User: The target is a carbohydrate-binding protein from a Bacillota bacterium: MFKNGVLTPDMVSQGEPVTVEYDGLLSRCGADHIYLHYGFDGWHDSRTIPMSHRPVAGYMATVVADGSEEVNFCFKDSANNWDNNSGWNWNCKIK
The starting antibody Fv is: VH: EVQLVESGGGLVQPGGSLRLSCAASGFTISDANIHWVRQAPGKGLEWVAYINAFLDITSYADSVKGRFTISADTSKNTAYLQMNSLRAEDTAVYYCARAYGPPVDYWGGDFEYWGQGTLVTVSS VL: DIQMTQSPSSLSASVGDRVTITCRASQSIGSKLAWYQQKPGKAPKLLIYSASRLESGVPSRFSGSRSGTDFTLTISSLQPEDFATYYCQQRVRNSPRTFGQGTKVEIK

The predicted pose of the binder on its target:
């Protein structure tokens, strides 16, 4: 599913990898480092991990779907600017 | 260590006003969703209000809309619940709680940290 | 608003008993349901989130399950420290958070 510069699967099975691709506001504003902030089932066990930069395709990270309902996520740069999808953030459903 | 400490409870007459404080330590209050939850003596839990100071968003239960105002003072790392036009049914222990989630998620998750509560008694 | 109907309102049980508490949502809430434990004079403590996920530090004798809009908290072998009041709570986005009425678990 593509939304506001973010591409993820619509749904994944529990325990399977989820690849998040990002070419949203922070990338377009020239951030030098972008991080995925994610958690499960209402932001439990949250993590912040660096995203890999791909010169043409933007940023990417892969996480394991260790929740039962959803992966919650948003993005930040090294200067504590956030991209939160205008307050809605993003999620990927877990089945 | 994350802590929330409520204060400002006490005895007040019907129609009176009271201001509760929720002092945060171990985190910056604008990095969190802060909720107020109350419990009348011998009764269950009732959600009252929340604030996200980062996004400047508030929400209230219907039972308190127009009478209660939630706010935050980031310089004091403290959230407030201004309670006006108090009624006997507002008598309760008032807890503040922090929901899971980053500062930029205005709804938040479940309540991971709770204060110890402060008692408000509305009685003649 | 989403109503949470919890049953029973109270129960008496002995140490070692299997205890089951139910909660029904008035509409679909998915798995956005938590269980809290509250001991007298204390704040609530999160036990179960997302209907079935155990919060860190919570003993494995606690479990949660969902069938449609019906949710169950189970204590497989009741311990002395488990005598408390239990609340379910829904957190559907853009709906006021609501709690069940509570279930008081008392020593028989």
């Amino acid at each position: 599913m593509f939304k506001n510069g973010v591409l993820t699967p619509d749904m994944v099975s529990q325990g399977e990898p989820v690849t998040v691709e990002y070419d949203g506001l922070l990338s377009r504003c020239g951030a030098d480092h972008i991080y995925l902030h994610y958690g499960f089932d209402g932001w439990h066990d949250s993590r912040t991990i660096p995203m890999s930069h791909r010169p043409v395709a933007g940023y990417m990270a892969t996480v394991v779907a260790d929740g039962s309902e959803e992966v919650n996520f948003c993005f930040k740069d090294s200067a504590n600017n956030w991209d939160n999808n205008s307050g809605w953030n993003w999620n990927c459903k877990i089945k | 260590e994350v802590q929330l400490v409520e204060s400002g409870g006490g005895l007040v007459q019907p129609g009176g006003s009271l201001r509760l404080s929720c002092a945060a330590s171990g985190f910056t209050i604008s990095d969190a969703n802060i909720h107020w939850v109350r419990q009348a003596p011998g009764k269950g839990l009732e959600w009252v209000a929340y604030i996200n100071a980062f996004l400047d968003i508030t929400s209230y239960a219907d039972s308190v809309k127009g009478r209660f105002t939630i706010s935050a003072d980031t310089s004091k790392n403290t959230a407030y619940l201004q309670m006006n036009s108090l009624r006997a049914e507002d008598t309760a222990v008032y807890y503040c709680a922090r929901a899971y989630g980053p500062p930029v998620d205005y709804w938040g998750g479940d309540f991971e940290y709770w204060g110890q509560g402060t008692l408000v008694t509305v009685s003649s | 608003d989403i109503q949470m109907t919890q049953s029973p309102s109270s129960l008496s049980a002995s140490v070692g008993d299997r205890v089951t508490i139910t909660c029904r949502a008035s509409q679909s809430i998915g798995s956005k349901l938590a269980w809290y434990q509250q001991k007298p004079g204390k704040a609530p403590k999160l036990l179960i989130y997302s209907a079935s996920r155990l919060e860190s530090g919570v003993p494995s004798r606690f479990s949660g399950s969902r069938s449609g809009t019906d949710f169950t908290l189970t204590i497989s072998s009741l311990q002395p420290e488990d005598f408390a009041t239990y609340y379910c709570q829904q957190r559907v986005r853009n709906s006021p958070r609501t709690f069940g009425q509570g279930t008081k678990v008392e020593i028989k």
Where do they meet?

Reply: The heavy chain (HC) lays CDR-H3 across target Trp43, Trp82 and the loop around Gly87. The light chain (LC) faces an acidic patch, pairing LC Lys32 with Glu69 and Glu70, and LC Arg53 with Asp41. Residues without a chain label are the target's, and numbering is sequential along each chain. All structures and binding effects here are model predictions, so experiments might show something different.

User: Which binds more strongly, the starting design or HC G101S/LC S50D?

Reply: The start is predicted to be far stronger and remains the working design. The mutant cannot be placed reliably. LC Ser50 lies against Asp41 and hydrogen-bonds to Glu69, so aspartate there probably meets repulsion, though the HC substitution may also matter.

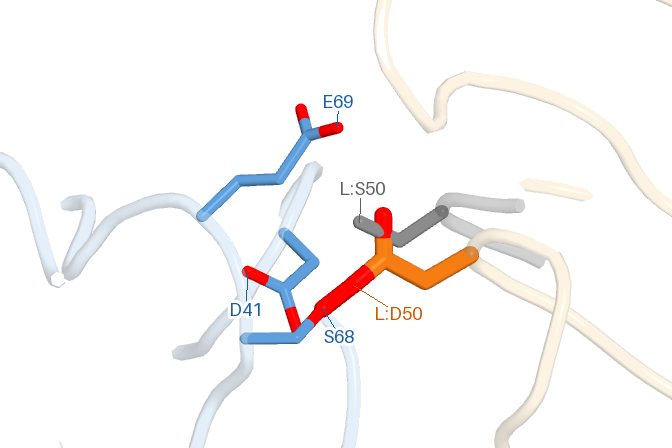
LC S50D beside Asp41, Ser68 and Glu69, with the old side chain gray, the new one orange and target residues blue. Here and below, any dashes link polar atoms that lie close in one sampled model; a bond that most other predictions lack is treated as absent in the text.

User: Is HC G101K/Y106P/G109M enhancing, neutral or detrimental?

Reply: Strongly detrimental in the prediction, with no dependable binding geometry. HC Tyr106 normally rests on Gly87, while the glycines graze Trp43 and Gly42. Adding two long side chains and a proline may distort CDR-H3.

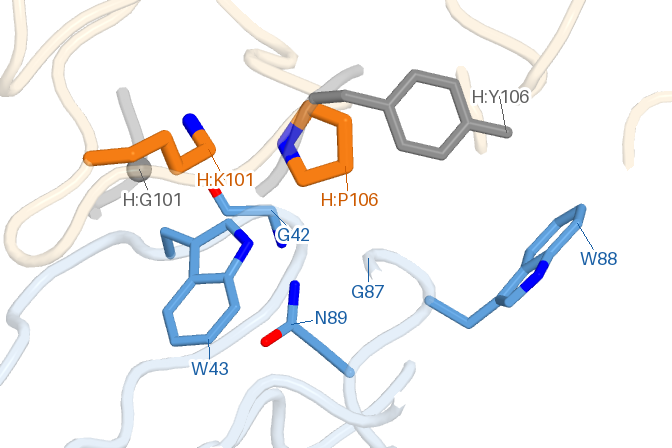
HC Y106P and G101K overlaid on the earlier design's pose, near Trp43 and Gly87.

User: Should HC A32S/HC Y106R/LC N94F be avoided?

Reply: No, it boosts predicted binding and becomes the working design. LC Phe94 settles against Trp88, which asparagine only brushed, plausibly a favorable aromatic pairing. HC Arg106 touches Gly87 less than tyrosine did, LC Arg93 loses its hydrogen bond to Gly87, and HC position 32 has no lasting contact either way. No substitution can be credited alone.

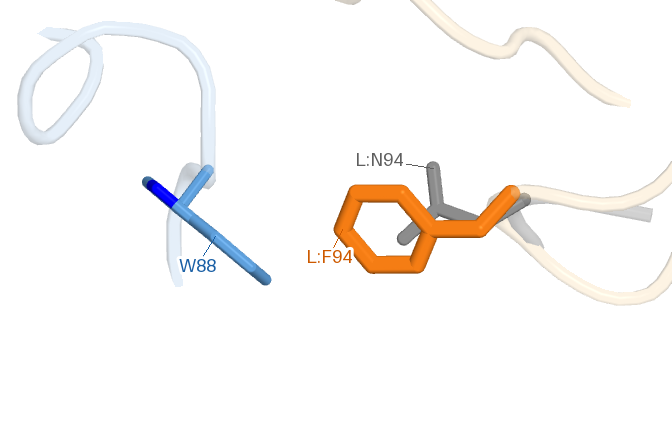
LC N94F beside Trp88.

User: How does LC Y49W/R91K rank against the working design?

Reply: The working design is predicted to bind far more strongly. LC Trp49 still meets Asp41 and His44, and LC Lys91 keeps the bond to Asp41's backbone. LC Ser50 loses its bond to Glu69, but others form, so the contacts do not readily explain the drop.

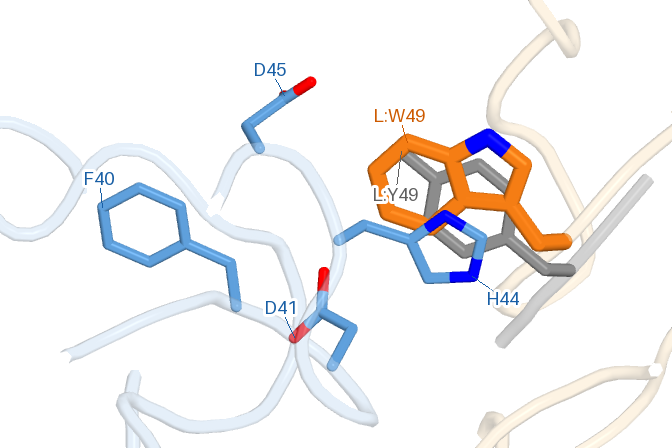
LC Y49W near Asp41 and His44.

User: How would you classify HC V104G/W107F?

Reply: Enhancing, as modelled, and both substitutions carry forward. HC Gly104 gives up valine's contacts with Trp82 and Asn84, while HC Phe107 engages Trp88 more closely than tryptophan did. HC Arg106 gains a hydrogen bond to Ser86's backbone, HC Leu55 reaches Gly87 and HC Pro102 reaches Cys74, although LC Arg93 loses a bond to Trp88. The smaller residues may let the loop settle better.

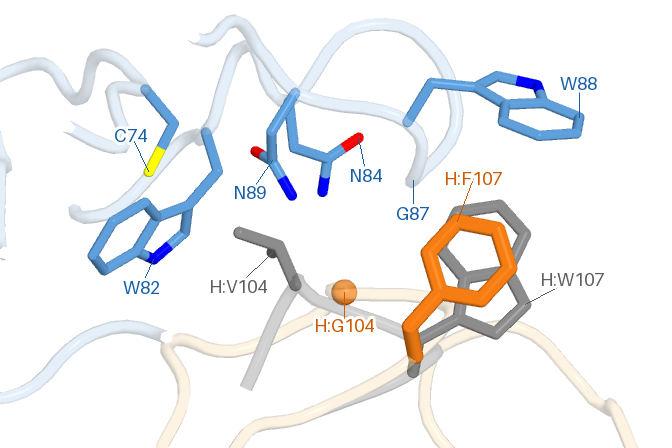
HC V104G/W107F near Trp82, Asn84 and Trp88.

User: Should I avoid HC D105R/HC F107I/LC S31N?

Reply: Yes, predicted binding drops sharply, and no reliable complex emerges. HC Asp105 hydrogen-bonds to Trp43 and Asn89, a role that long, positive arginine probably cannot fill. Isoleucine also removes the ring against Trp88, whereas LC Ser31 only skims Glu69.

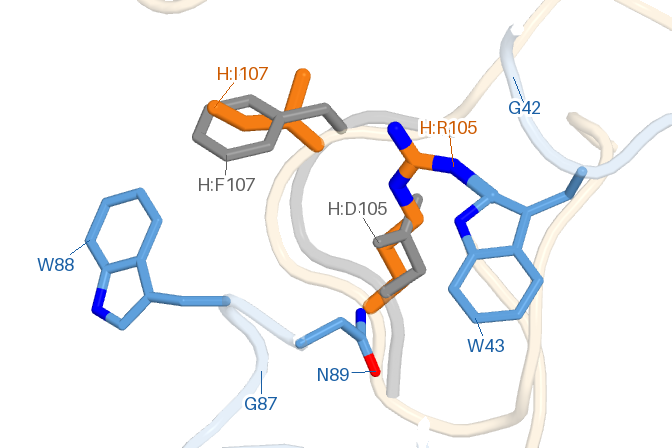
HC D105R/F107I near Trp43, Trp88 and Asn89.

User: Which is stronger, HC L55T/HC G109R/LC R53G or the working design?

Reply: The working design, by a wide predicted margin; the mutant's placement is uncertain. Glycine cannot supply LC Arg53's salt bridge to Asp41 or its hydrogen bond to Asp66's backbone. Shortening HC Leu55 beside Gly87 and adding bulk near Gly42 may contribute too.

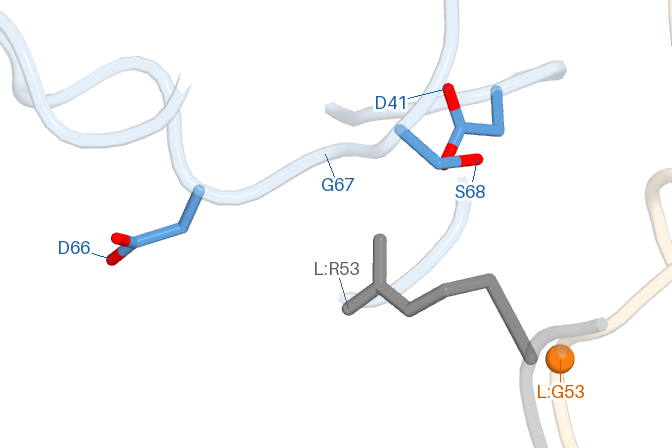
LC R53G near Asp41, Asp66, Gly67 and Ser68.

User: What effect does HC P103D/HC R106L/LC R53M have on affinity?

Reply: A severely detrimental one is predicted, without a trustworthy structure. The mutant replaces the proline against Trp82 with a charge and removes the arginines that bond to Ser86 and Asp41. Hydrophobic replacements cannot make those side-chain bonds, which may explain part of the loss.

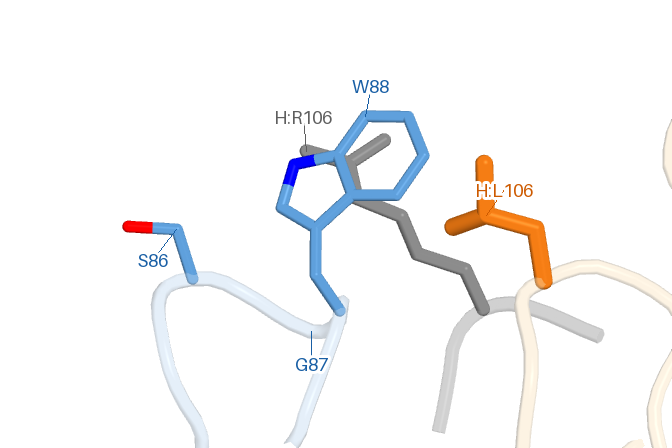
HC R106L overlaid on the earlier design's pose, beside Ser86, Gly87 and Trp88.

User: Is HC R106S/LC R53K one to avoid?

Reply: Yes, computed binding falls steeply. HC Ser106 holds on to Gly87 but loses Ser86 and Trp88, and HC Phe107 also leaves Trp88. LC Lys53 stays positive yet forms no salt bridge with Asp41, suggesting that arginine's reach and shape matter as well as its charge.

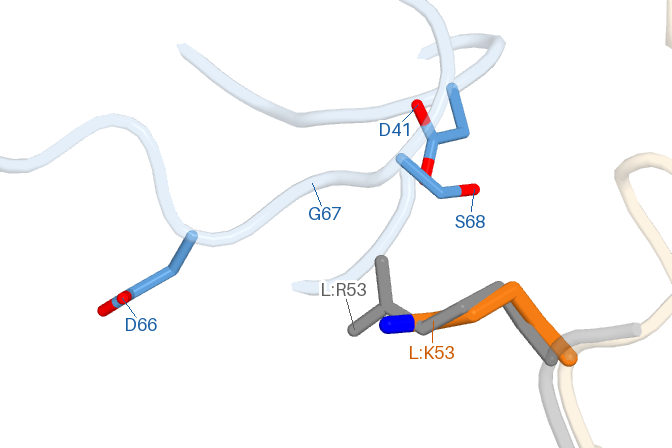
LC R53K near Asp41, Asp66 and Ser68.

User: Rank HC L55G/A99S against the working design.

Reply: The mutant is predicted to be stronger and becomes the working design. Neither new residue contacts the target consistently, and HC Leu55's contact with Gly87 disappears. HC Phe54 now meets Trp82, perhaps freed by the neighboring glycine, while HC Pro102 loses His37 and HC Asp105 loses Trp43. These mixed changes leave the gain largely unexplained.

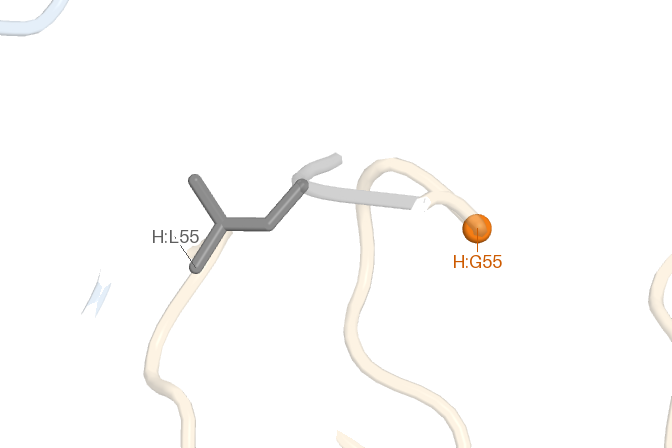
HC L55G, with the old binder overlaid on the new pose.

User: Is HC G104K/HC R106Q/LC E55D enhancing, neutral or detrimental?

Reply: Highly detrimental, by prediction. HC Gln106 stays against Gly87 but lacks arginine's hydrogen bonds to Ser86 and Gly87 and its contact with Trp88. LC Asp55 loses a faint touch on His44. These losses may outweigh the gains, which include a bond from HC Lys104's backbone to Asn84.

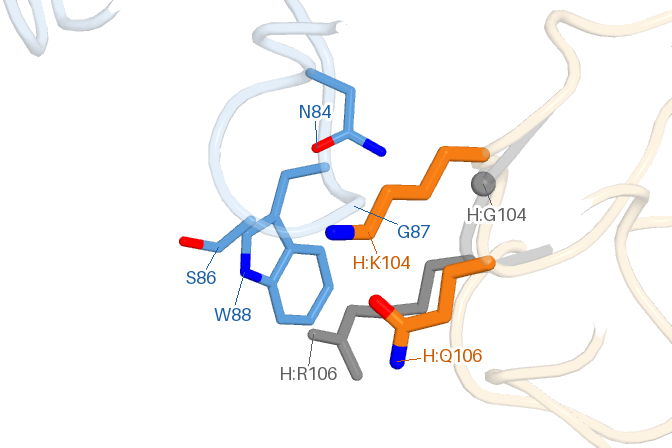
HC R106Q and G104K near Asn84, Ser86, Gly87 and Trp88.

User: Should HC Y100K/HC G104K/LC S50L be avoided?

Reply: Yes, expected binding is much weaker, and the complex is unresolved. Lysine replaces the ring covering Trp43 and His44, another replaces the glycine near Asn84, and leucine lacks the hydroxyl that bonds to Glu69. Any of these could contribute.

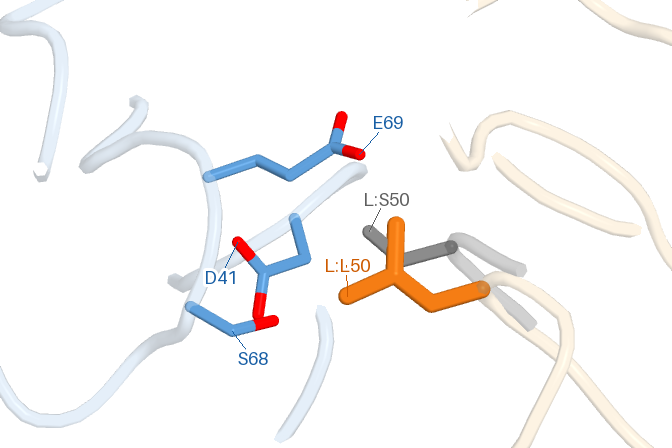
LC S50L near Asp41, Ser68 and Glu69.

User: Does HC G101A/LC R53Y or the working design bind more strongly?

Reply: The working design is predicted to be much stronger. HC Ala101 sits closer against Trp43, but LC Tyr53 trades the Asp41 salt bridge for a hydrogen bond to Gln14 and contact with Ser68. LC Tyr49 also loses Asp41 and LC Ser50 its bond to Glu69, suggesting a loosened hold on the acidic patch.

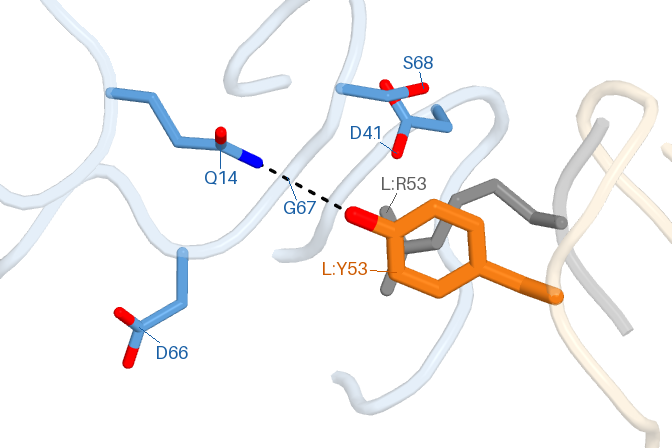
LC R53Y near Gln14, Asp41 and Ser68.

User: And how would you classify HC G101F/LC R53Y?

Reply: Strongly detrimental in the model, which finds no convincing arrangement. The arginine that pairs with Asp41 is again missing, and phenylalanine may crowd Trp43 where glycine only grazed it.

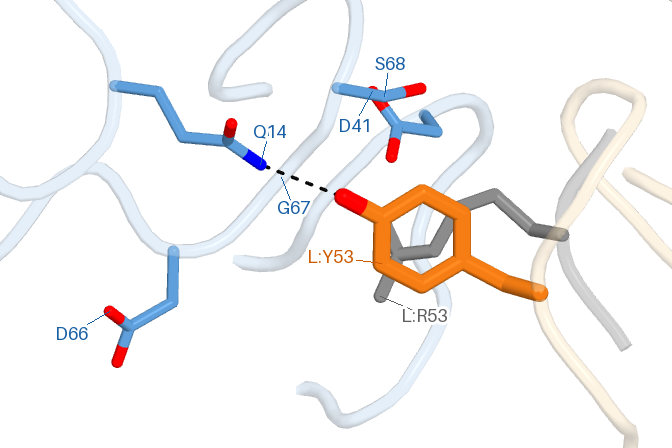
LC R53Y with Gln14, Asp41, Asp66, Gly67 and Ser68.

User: Should I avoid HC F107W/LC Y49H/LC S50Y?

Reply: Yes, predicted binding drops greatly. HC Trp107 loses phenylalanine's contact with Trp88, and LC His49 bonds to His44 but leaves Asp41. LC Tyr50 covers Asp41, Glu69 and Glu70 without serine's hydrogen bond, and its bulk may be why LC Lys32 loses its salt bridge to Glu69.

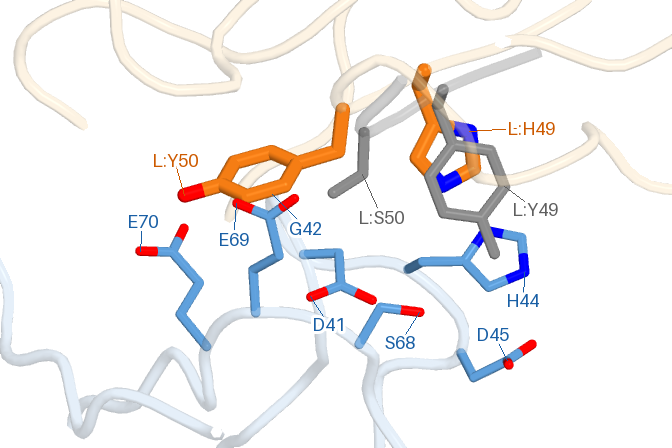
LC S50Y and Y49H near Asp41, His44, Glu69 and Glu70.

User: Which design is best overall?

Reply: The one carrying HC A32S/L55G/A99S/V104G/Y106R/W107F and LC N94F, which has a confidently modelled interface and is predicted to bind far better than the start: VH: EVQLVESGGGLVQPGGSLRLSCAASGFTISDSNIHWVRQAPGKGLEWVAYINAFGDITSYADSVKGRFTISADTSKNTAYLQMNSLRAEDTAVYYCARSYGPPGDRFGGDFEYWGQGTLVTVSS VL: DIQMTQSPSSLSASVGDRVTITCRASQSIGSKLAWYQQKPGKAPKLLIYSASRLESGVPSRFSGSRSGTDFTLTISSLQPEDFATYYCQQRVRFSPRTFGQGTKVEIK

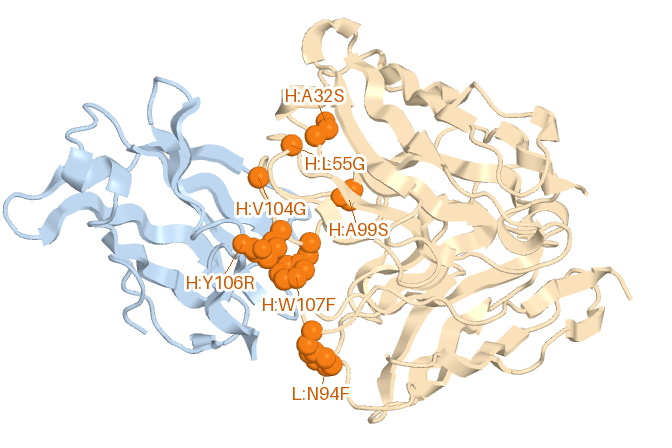
The final complex, with the target pale blue, the binder pale orange and side chains that differ from the start as orange spheres.

User: What does this target want from a binder?

Reply: The predictions favor rings against its tryptophans: HC Tyr100 and HC Pro102 at Trp43, HC Phe54 and both CDR-H3 prolines at Trp82, and HC Phe107 at Trp88. They also favor hydrogen bonds from HC Asp105 to Asn89 and from HC Arg106 to the Ser86 and Gly87 backbone. At the acidic patch, they favor positive LC Lys32 and LC Arg53, supported by LC Tyr49, LC Arg91 and a small, polar LC Ser50.

They argue against replacing LC Arg53, even with lysine, putting acid or bulk at LC position 50, or enlarging the glycines at HC positions 101, 104 and 109. Every mutant combines substitutions, so these preferences for individual positions remain inferences.